# Substitutions in a nanobody directed at an Alteromonas kinase-domain protein

The target is a phosphoribulokinase/uridine kinase domain-containing protein from Alteromonas.

Target sequence: MKVVAISGISGCGKTSLVKTLSHSLSCPSVLFDDFVDDQTYPKDIKKWVTNGANVLDVETPRMDKALLELVSRSEAEYIFVEEPFGKCREPISALIDKVVLLDMPLEICLSRVIQRNIAQSGLDSSENIKQYLVKYNEFLRDAYIKTNMQTRGTSDLILNKVQSVEALEESVIQWLRAGANYQTF

Starting nanobody, numbered sequentially along the chain: QVQLQESGGGVVGPGGSLRLACAFSGRTSSILLSAWFRQTPGEERDFVAAIISKSGLTSYGDFVEGRFTITRDNAKNTVNLQMNFLKPEDTADYYCAASVNSRLARQADYWGQGTQVTVSS

Here is the predicted structure of the unmutated complex.
């Protein structure tokens, strides 16, 4: 059994890729976005970003327990984890075996976030997009650059081509299977 | 190589307490996860408790219901299981397990020989 993190910034496609892998391989998953609350990021988020956006300051205690419980009970071949920050956070780094980074261009990720907001919000989408873009220009862009830089050092596979989720899935499955062949000498 | 040795099993009455210990020897610095499992005759091994060595984060099987506590002593290279309010249903062989990665359940890298716990009514 291998715990595989799918990492990257908002809009890179990590949630869709985790869901597709989990479905195709009949393997369990844990999603970072299910555990975000008002305690996850530092209270003064602009100061946090200015000071380097240290990912060790991002905390998801309920996710940490959920993943440990899943690792303790599951006999599945894989567990897929949506984890934006690779193996950089504690204690969750002890539970992750492999990191796939979706290192997509910032402008593609921004476009995808906007499209998702339009599709999900309907009549309220322009206010939501306005609020996101204000935060994006103010600090989110810098946070994404800084956190992505921290994540690269723990990434085992980096995917930087803009492709469909199906193409990304095929690449991940082929890579996981190649690793299994080398380990079974 | 890592070797695991359990101790502390025995016979106790209902509502009693036991403390199991698992001593690690060999190349113990590589161990990331430690756990206790139990097995009754004719059944599969059942998850009791797990702990992450570095952080001390713990998880428990549903049947534990707050009665058991797993602890890690990195200085003594032990993993302990304090069992309180024991029930006849807790009668089993208890196994210590350890892993250098995220493989627990039945896929742990190292296993002890087991220690018998009997709760007699």
């Amino acid at each position: 059994m291998k715990v595989v993190a799918i990492s990257g910034i908002s809009g890179c496609g990590k949630t869709s890729l985790v869901k597709t892998l989990s479905h195709s391989l009949s393997c369990p998953s844990v999603l970072f976005d299910d555990f975000v609350d008002d305690q996850t990021y530092p209270k003064d988020i602009k100061k946090w970003v200015t000071n380097g956006a240290n990912v060790l300051d991002v905390e998801t205690p309920r996710m940490d327990k959920a993943l440990l419980e899943l690792v303790s009970r599951s006999e599945a071949e894989y567990i897929f984890v949506e984890e934006p920050f690779g193996k950089c956070r504690e204690p969750i780094s002890a539970l992750i075996d492999k990191v796939v980074l979706l290192d997509m261009p910032l402008e593609i990720c921004l476009s995808r976030v906007i499209q998702r907001n339009i599709a999900q919000s309907g009549l309220d989408s322009s206010e939501n997009i306005k609020q996101y873009l204000v935060k994006y220009n103010e600090f989110l862009r810098d946070a994404y650059i800084k956190t992505n830089m921290q994540t690269r050092g723990t990434s085992d596979l980096i995917l930087n081509k803009v492709q469909s989720v199906e193409a990304l899935e095929e690449s991940v499955i082929q890579w996981l299977r190649a690793g299994a062949n080398y380990q079974t000498f | 190589q890592v070797q695991l040795q359990e101790s502390g099993g025995g016979v106790v009455g209902p509502g009693g307490s036991l403390r199991l210990a698992c001593a690690f020897s060999g190349r113990t610095s590589s161990i990331l996860l430690s756990a206790w499992f139990r097995q009754t005759p004719g059944e599969e091994r059942d998850f009791v408790a797990a702990i992450i060595s570095k952080s001390g984060l713990t998880s428990y099987g549903d049947f534990v219901e707050g009665r058991f506590t797993i602890t890690r002593d990195n200085a003594k290279n032990t993993v302990n299981l304090q069992m309180n309010f024991l029930k006849p249903e807790d009668t089993a062989d208890y196994y210590c397990a350890a892993s250098v990665n995220s493989r627990l359940a039945r896929q742990a890298d190292y296993w002890g020989q087991g220690t018998q716990v009997t709760v007699s009514s």

All structures and binding outcomes here are computational predictions, and none comes from an assay.

## Candidate 1

Ile52Tyr, in the binder's CDR2, is predicted to weaken binding sharply. Ile52 rests against the target's helical Leu68 and Leu95, whereas the tyrosine variant has no reliable docked structure. A long aromatic side chain with a polar tip may not fit between these leucines. The starting design remains the parent.

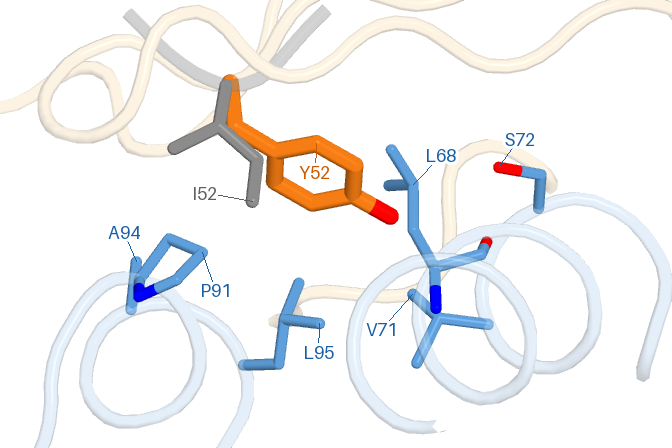
Ile52Tyr overlaid on the parent's pose near target Leu68 and Leu95, with the old side chain gray, the new one orange and target residues blue. In every panel, a dashed line is a polar contact in that particular model; a bond that most other predictions lack is treated as absent in the text.

## Candidate 2

Ala50Pro, in CDR2, is expected to help, and this candidate becomes the parent. Alanine only grazes target Leu68 and Ser72, but proline packs against both, probably because its ring supplies the missing nonpolar bulk.

The neighbors adjust too. Binder Asp46 gains a salt bridge to target Arg73, and target Glu69 picks up packing from binder Phe47 and a hydrogen bond from binder Ser59. In exchange, binder Ile52 and Ser59 lose their packing on target Leu68, and binder Ser55 loses target Pro91.

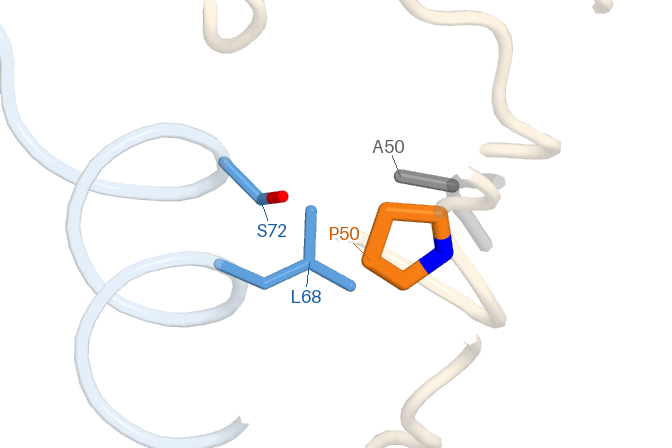
Ala50Pro beside target Leu68 and Ser72.

## Candidate 3

With Ser59Lys in CDR2 and Arg103Leu in CDR3, the modelled interaction gets much weaker. In the parent, Ser59 hydrogen-bonds to target Glu69 and Arg103 lies against target Met1. Lysine near a glutamate and leucine near a methionine both sound reasonable, yet the candidate cannot be placed with confidence. Either substitution could be responsible, and neither is kept.

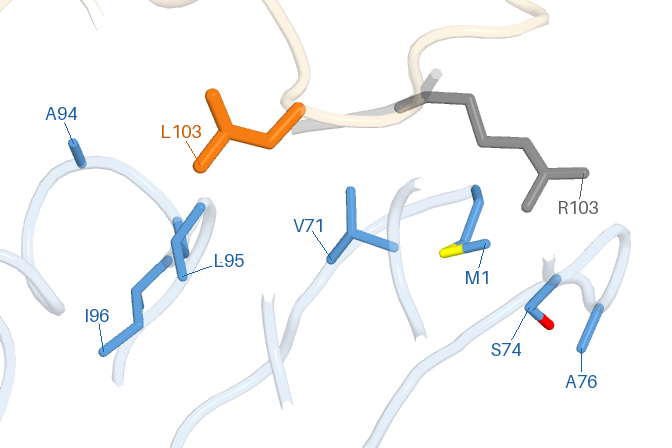
Arg103Leu with target Met1, Val71 and Leu95 among the surrounding residues.

## Candidate 4

Ala105Val, in CDR3, scores far below the parent. Ala105 makes a backbone-to-backbone hydrogen bond with target Ser72 and leans on target Arg73. Valine loses both and merely brushes target Val71. Branching so close to the main chain may stop the loop from lying against the end of the target helix, and alanine stays.

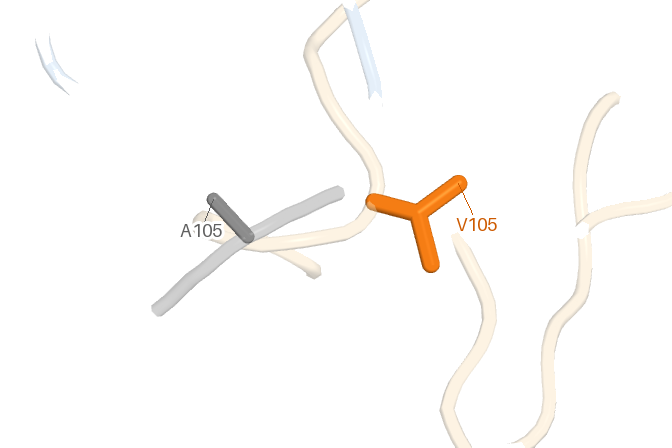
Ala105Val with the old binder overlaid on the new pose, and no target residue near enough to draw.

## Candidate 5

The CDR3 pair Arg103Lys and Leu104Thr is computed to be strongly unfavorable. Position 103 moves from target Met1 to a salt bridge with target Asp97, while position 104 leaves target Ser72 for Met1. Binder Lys54 gains a salt bridge to target Glu90, and binder Ala105 packs against target Ser72.

However, binder Leu33 loses target Leu95, and binder Glu44 approaches the similarly charged target Glu75. The interface seems to have shifted at a cost that the new salt bridges do not cover. The parent is unchanged.

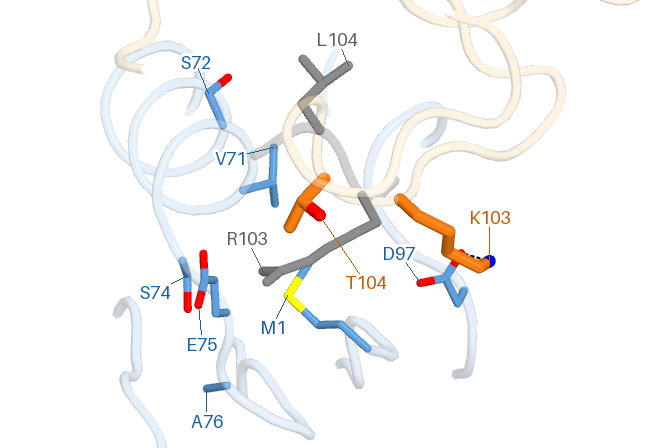
Arg103Lys and Leu104Thr near target Met1, Ser72 and Asp97.

## Candidate 6

Ala105Asn scores about level with the parent. Asparagine keeps the contact with target Arg73 and trades the backbone hydrogen bond with target Ser72 for a bond to the backbone of target Ser74. Unlike valine, it is unbranched at the beta carbon and offers a polar replacement, which may be why it is tolerated. Alanine is retained.

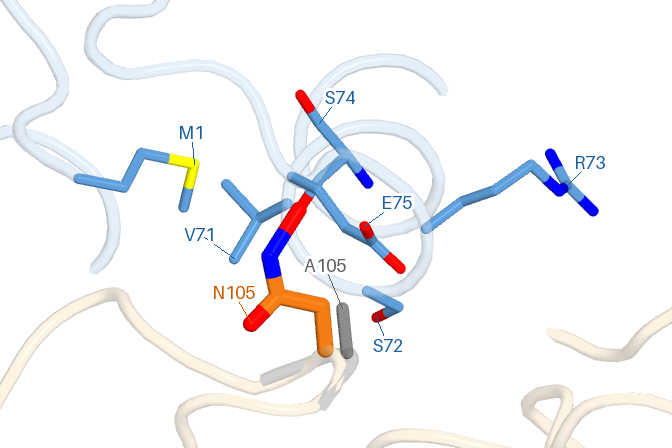
Ala105Asn alongside target Ser72, Arg73 and Ser74.

## Candidate 7

Ile52Val and Leu104Ala together are expected to hurt. Ile52 now packs against target Ala94 and Leu95, which the shorter valine hardly reaches. Position 104 again leaves target Ser72 for Met1.

Binder Leu33 and Ser102 both lose target Leu95, and binder Glu44 nears target Glu75, although binder Arg106 gains contact with target Arg73. Thinner coverage of Leu95 is a plausible cause, but the two substitutions cannot be separated. Both are dropped.

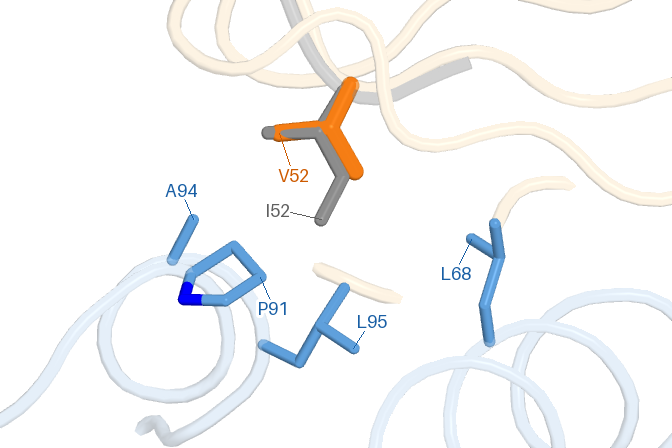
Ile52Val facing target Leu68, Ala94 and Leu95.

## Candidate 8

Leu57Asn, in CDR2, is predicted to weaken binding greatly. Leu57 spans target Asp64, Lys65, Leu68 and Pro91, and without it no dependable pose emerges. Asparagine is similar in size, so the loss suggests that this site needs nonpolar surface despite the charged residues around it. Leucine stays.

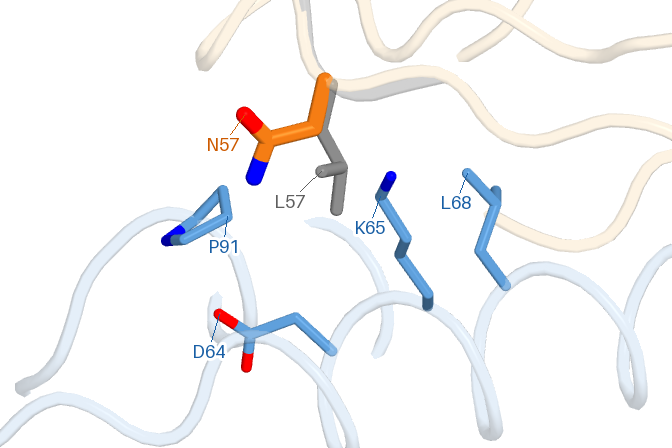
Leu57Asn overlaid on the parent's pose among target Asp64, Lys65, Leu68 and Pro91.

## Candidate 9

Pro50Asn, Leu57Ala and Arg103Asn in combination score far below the parent. The original residues cover target Leu68 and Ser72, the patch around target Lys65 and Pro91, and target Met1, respectively. The variant's placement is uncertain. Stripping nonpolar surface from CDR2 would fit the previous result, though no single substitution can be blamed, and none is adopted.

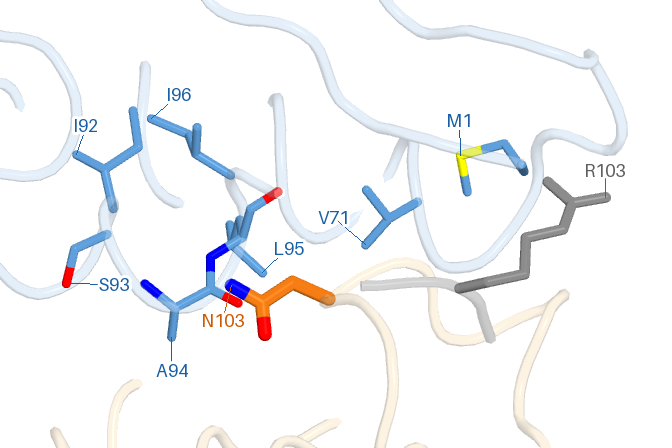
Arg103Asn overlaid on the parent's pose near target Met1, Val71 and Leu95.

## Candidate 10

With Ser102Pro and Gln107Leu, both in CDR3, the modelled interaction gets stronger, and the pair is carried forward. Ser102 contacts target Leu95 and hydrogen-bonds to target Asp97. Proline gives up that bond but packs along Leu95, Ile96 and Asp97, and it may also stiffen the loop.

Gln107 only skims target Met1 and Glu75 in the parent, whereas leucine settles against both. Each substitution adds nonpolar contact, so either or both may account for the gain.

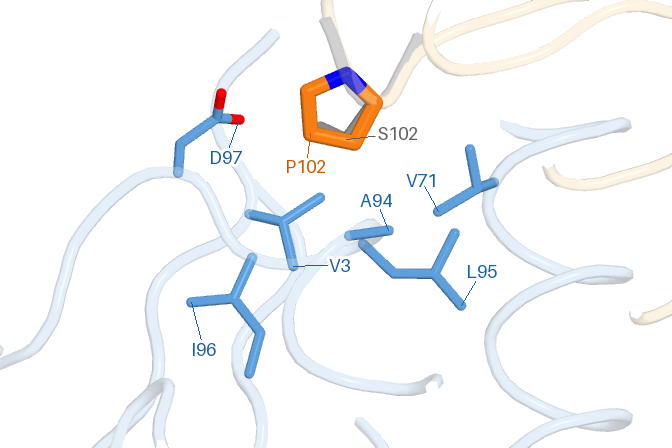
Ser102Pro next to target Leu95, Ile96 and Asp97.

## Candidate 11

Leu32Tyr in CDR1 with Pro102Asp in CDR3 is computed to be highly unfavorable. Leu32 sits at the fringe by target Ala94, and Pro102 covers target Leu95 through Asp97. The candidate yields no trustworthy complex. An aspartate at 102 could be repelled by target Asp97, and the tyrosine could be too bulky. The parent stands.

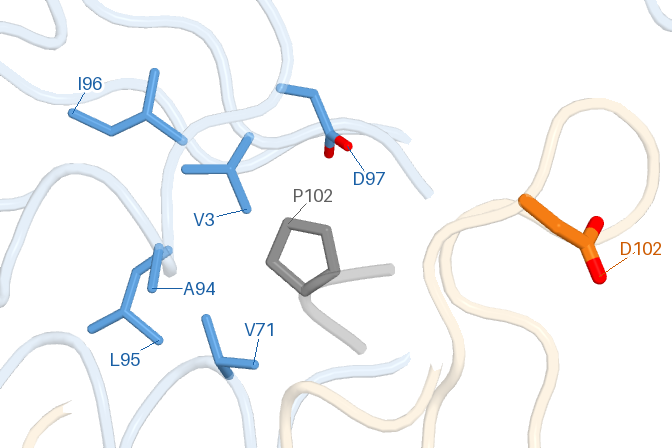
Pro102Asp overlaid on the parent's pose beside target Leu95, Ile96 and Asp97.

## Candidate 12

Pro102Val, Leu104Arg and Leu107Met, all in CDR3, are expected to hurt considerably. Val102 contacts target Val71 and Leu95 but lets go of Ile96 and Asp97. Position 104 loses its packing on target Ser72 and its backbone bond to Val71, and the arginine instead reaches target Met1, Ser74 and Glu75, bonding to the Glu75 backbone. Met107 makes no lasting contact where leucine held target Met1 and Glu75.

Binder Thr58 gains a backbone hydrogen bond to target Lys65, but binder Leu33 loses target Leu95 and binder Ala105 loses target Arg73. New polar contacts apparently fail to make up for the displaced packing, and the set is discarded.

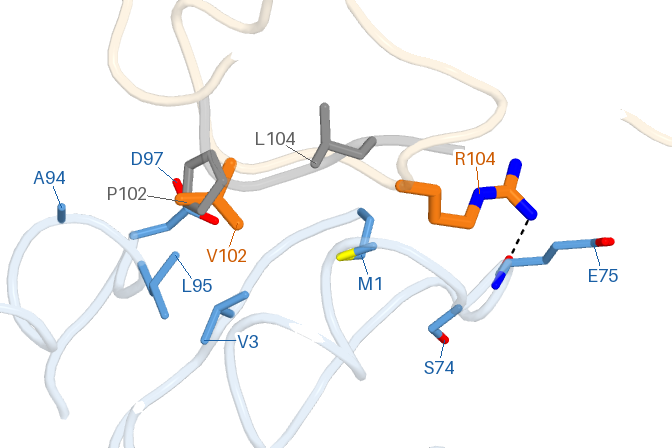
Pro102Val and Leu104Arg near target Met1, Ser74, Glu75 and Leu95.

## Candidate 13

Leu32Ile, Arg103Lys and Leu107Ile are together predicted to strengthen binding, giving a new parent. Ile32 stays marginal at target Ala94, and Ile107 keeps the packing against target Met1 and Glu75. Lys103 gives up arginine's packing and hydrogen bond with target Met1, and only brushes Met1 and Val71.

These contacts do not explain the gain. Arg103Lys also appeared in candidate 5, so the loss there may owe more to Leu104Thr, although the parents differ.

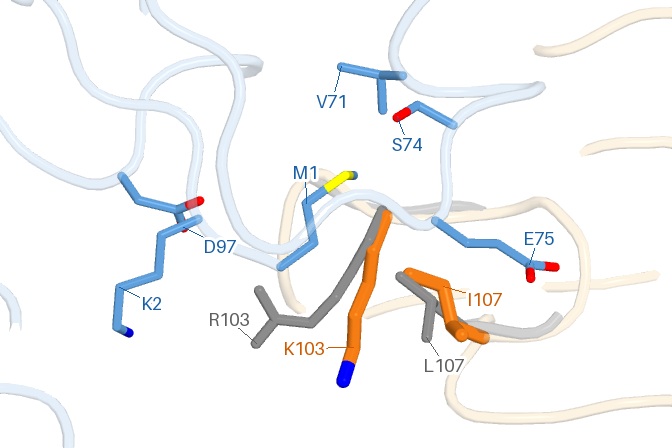
Leu107Ile and Arg103Lys near target Met1, Val71 and Glu75.

## Candidate 14

Ile52Arg scores far below the parent. The packing of Ile52 against target Ala94 and Leu95 gives way to an unreliable pose. A long, charged side chain is a poor match for this nonpolar patch, and together with the tyrosine result it suggests a need for compact aliphatic bulk. Isoleucine stays.

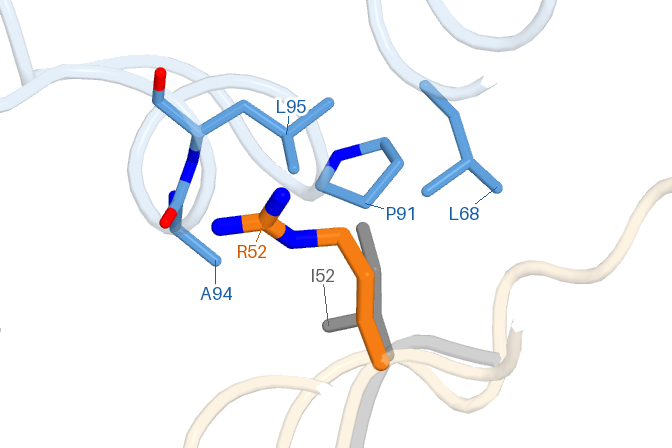
Ile52Arg overlaid on the parent's pose near target Ala94 and Leu95.

## Candidate 15

With Ile32Phe in CDR1 and Asn101Asp in CDR3, the modelled interaction weakens drastically. The parent residues make only glancing contact with target Ala94 and Asp97, respectively, yet the variant cannot be docked convincingly. As in candidate 11, an aromatic at 32 arrives together with an acid near target Asp97, so crowding and repulsion cannot be told apart. Neither substitution is kept.

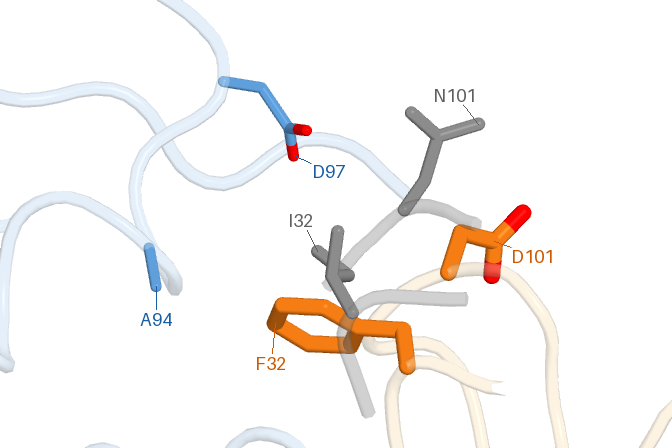
Ile32Phe and Asn101Asp with target Ala94 and Asp97.

## Candidate 16

Pro50Ile with Ser59Val, both in CDR2, is computed to be very unfavorable. Pro50 fits against target Leu68 and Ser72, and Ser59 hydrogen-bonds to target Glu69, while the variant has no well-defined binding mode. Valine's side chain cannot make that bond, and isoleucine may crowd the helix. The parent is retained.

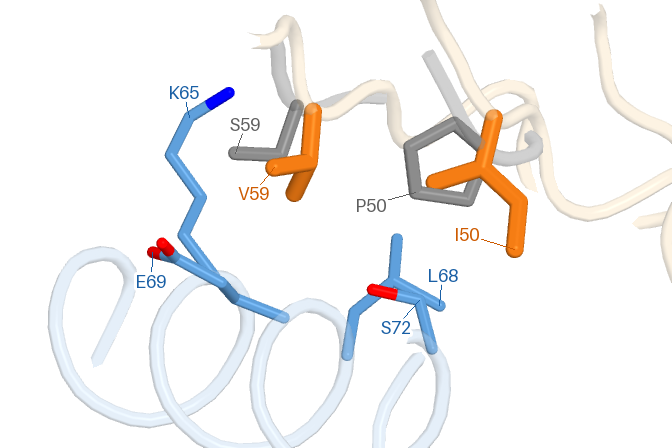
Ser59Val and Pro50Ile facing target Leu68, Glu69 and Ser72.

## Candidate 17

Arg106Lys, in CDR3, is predicted to leave binding essentially unchanged. Arginine engages target Glu75 through packing, a salt bridge and a backbone hydrogen bond, and lysine keeps only the packing. This suggests that the polar contacts add little here. Arginine is kept.

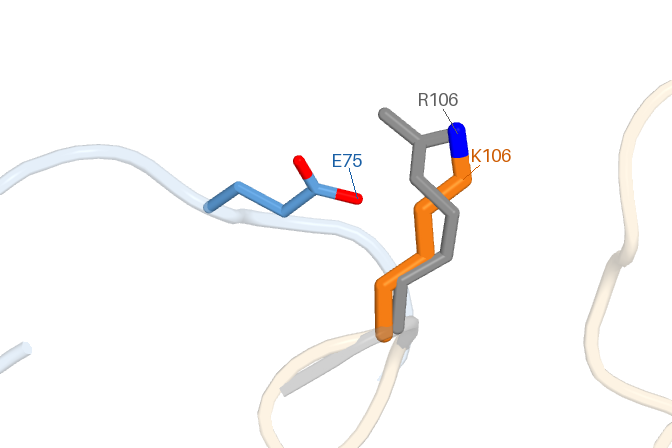
Arg106Lys beside target Glu75.

## The resulting design

Candidate 13 is the best overall, scoring far above the start with a confidently predicted interface. It carries Leu32Ile, Ala50Pro, Ser102Pro, Arg103Lys and Gln107Ile, the last by way of leucine.

Final sequence: QVQLQESGGGVVGPGGSLRLACAFSGRTSSIILSAWFRQTPGEERDFVAPIISKSGLTSYGDFVEGRFTITRDNAKNTVNLQMNFLKPEDTADYYCAASVNPKLARIADYWGQGTQVTVSS

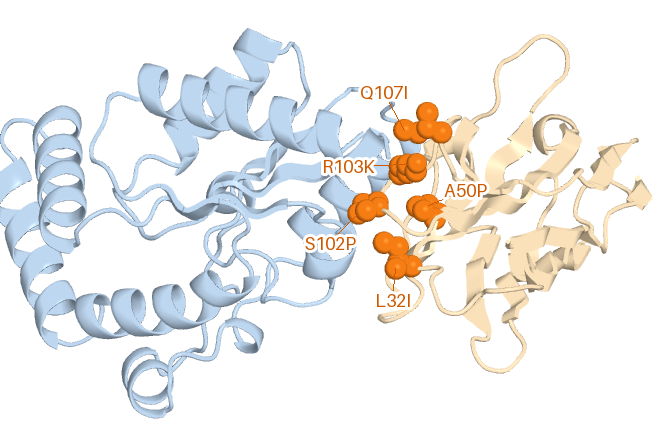
The final complex, with the target pale blue, the binder pale orange and the side chains that differ from the start as orange spheres.

## What this target wants from a binder

The predictions favor close-fitting nonpolar contact across the target's helical surface around Leu68, Ser72, Pro91 and Leu95. In the binder's CDR2, that means proline at 50, isoleucine at 52 and leucine at 57, the positions best supported by single substitutions. Around them, binder Phe47 lies along target Glu69, Ser72 and Arg73, binder Ser59 hydrogen-bonds to target Glu69, and binder Lys54 pairs with target Glu90.

In CDR3, the favored design has Pro102 along target Leu95 to Asp97, Leu104 on target Ser72, and a branched aliphatic residue at 107 against target Met1 and Glu75. Position 105 accepts alanine or asparagine, each able to hydrogen-bond to the target backbone, and 106 takes arginine or lysine.

The predictions argue against tyrosine or arginine at binder position 52, asparagine at 57 and valine at 105. Aromatics at 32, acids at 101 or 102, and replacements of Ser59 or Leu104 also fare poorly, though each was tested only in combination. Extra salt bridges and hydrogen bonds do not rescue the modelled interaction in candidates that lose packing around target Leu95.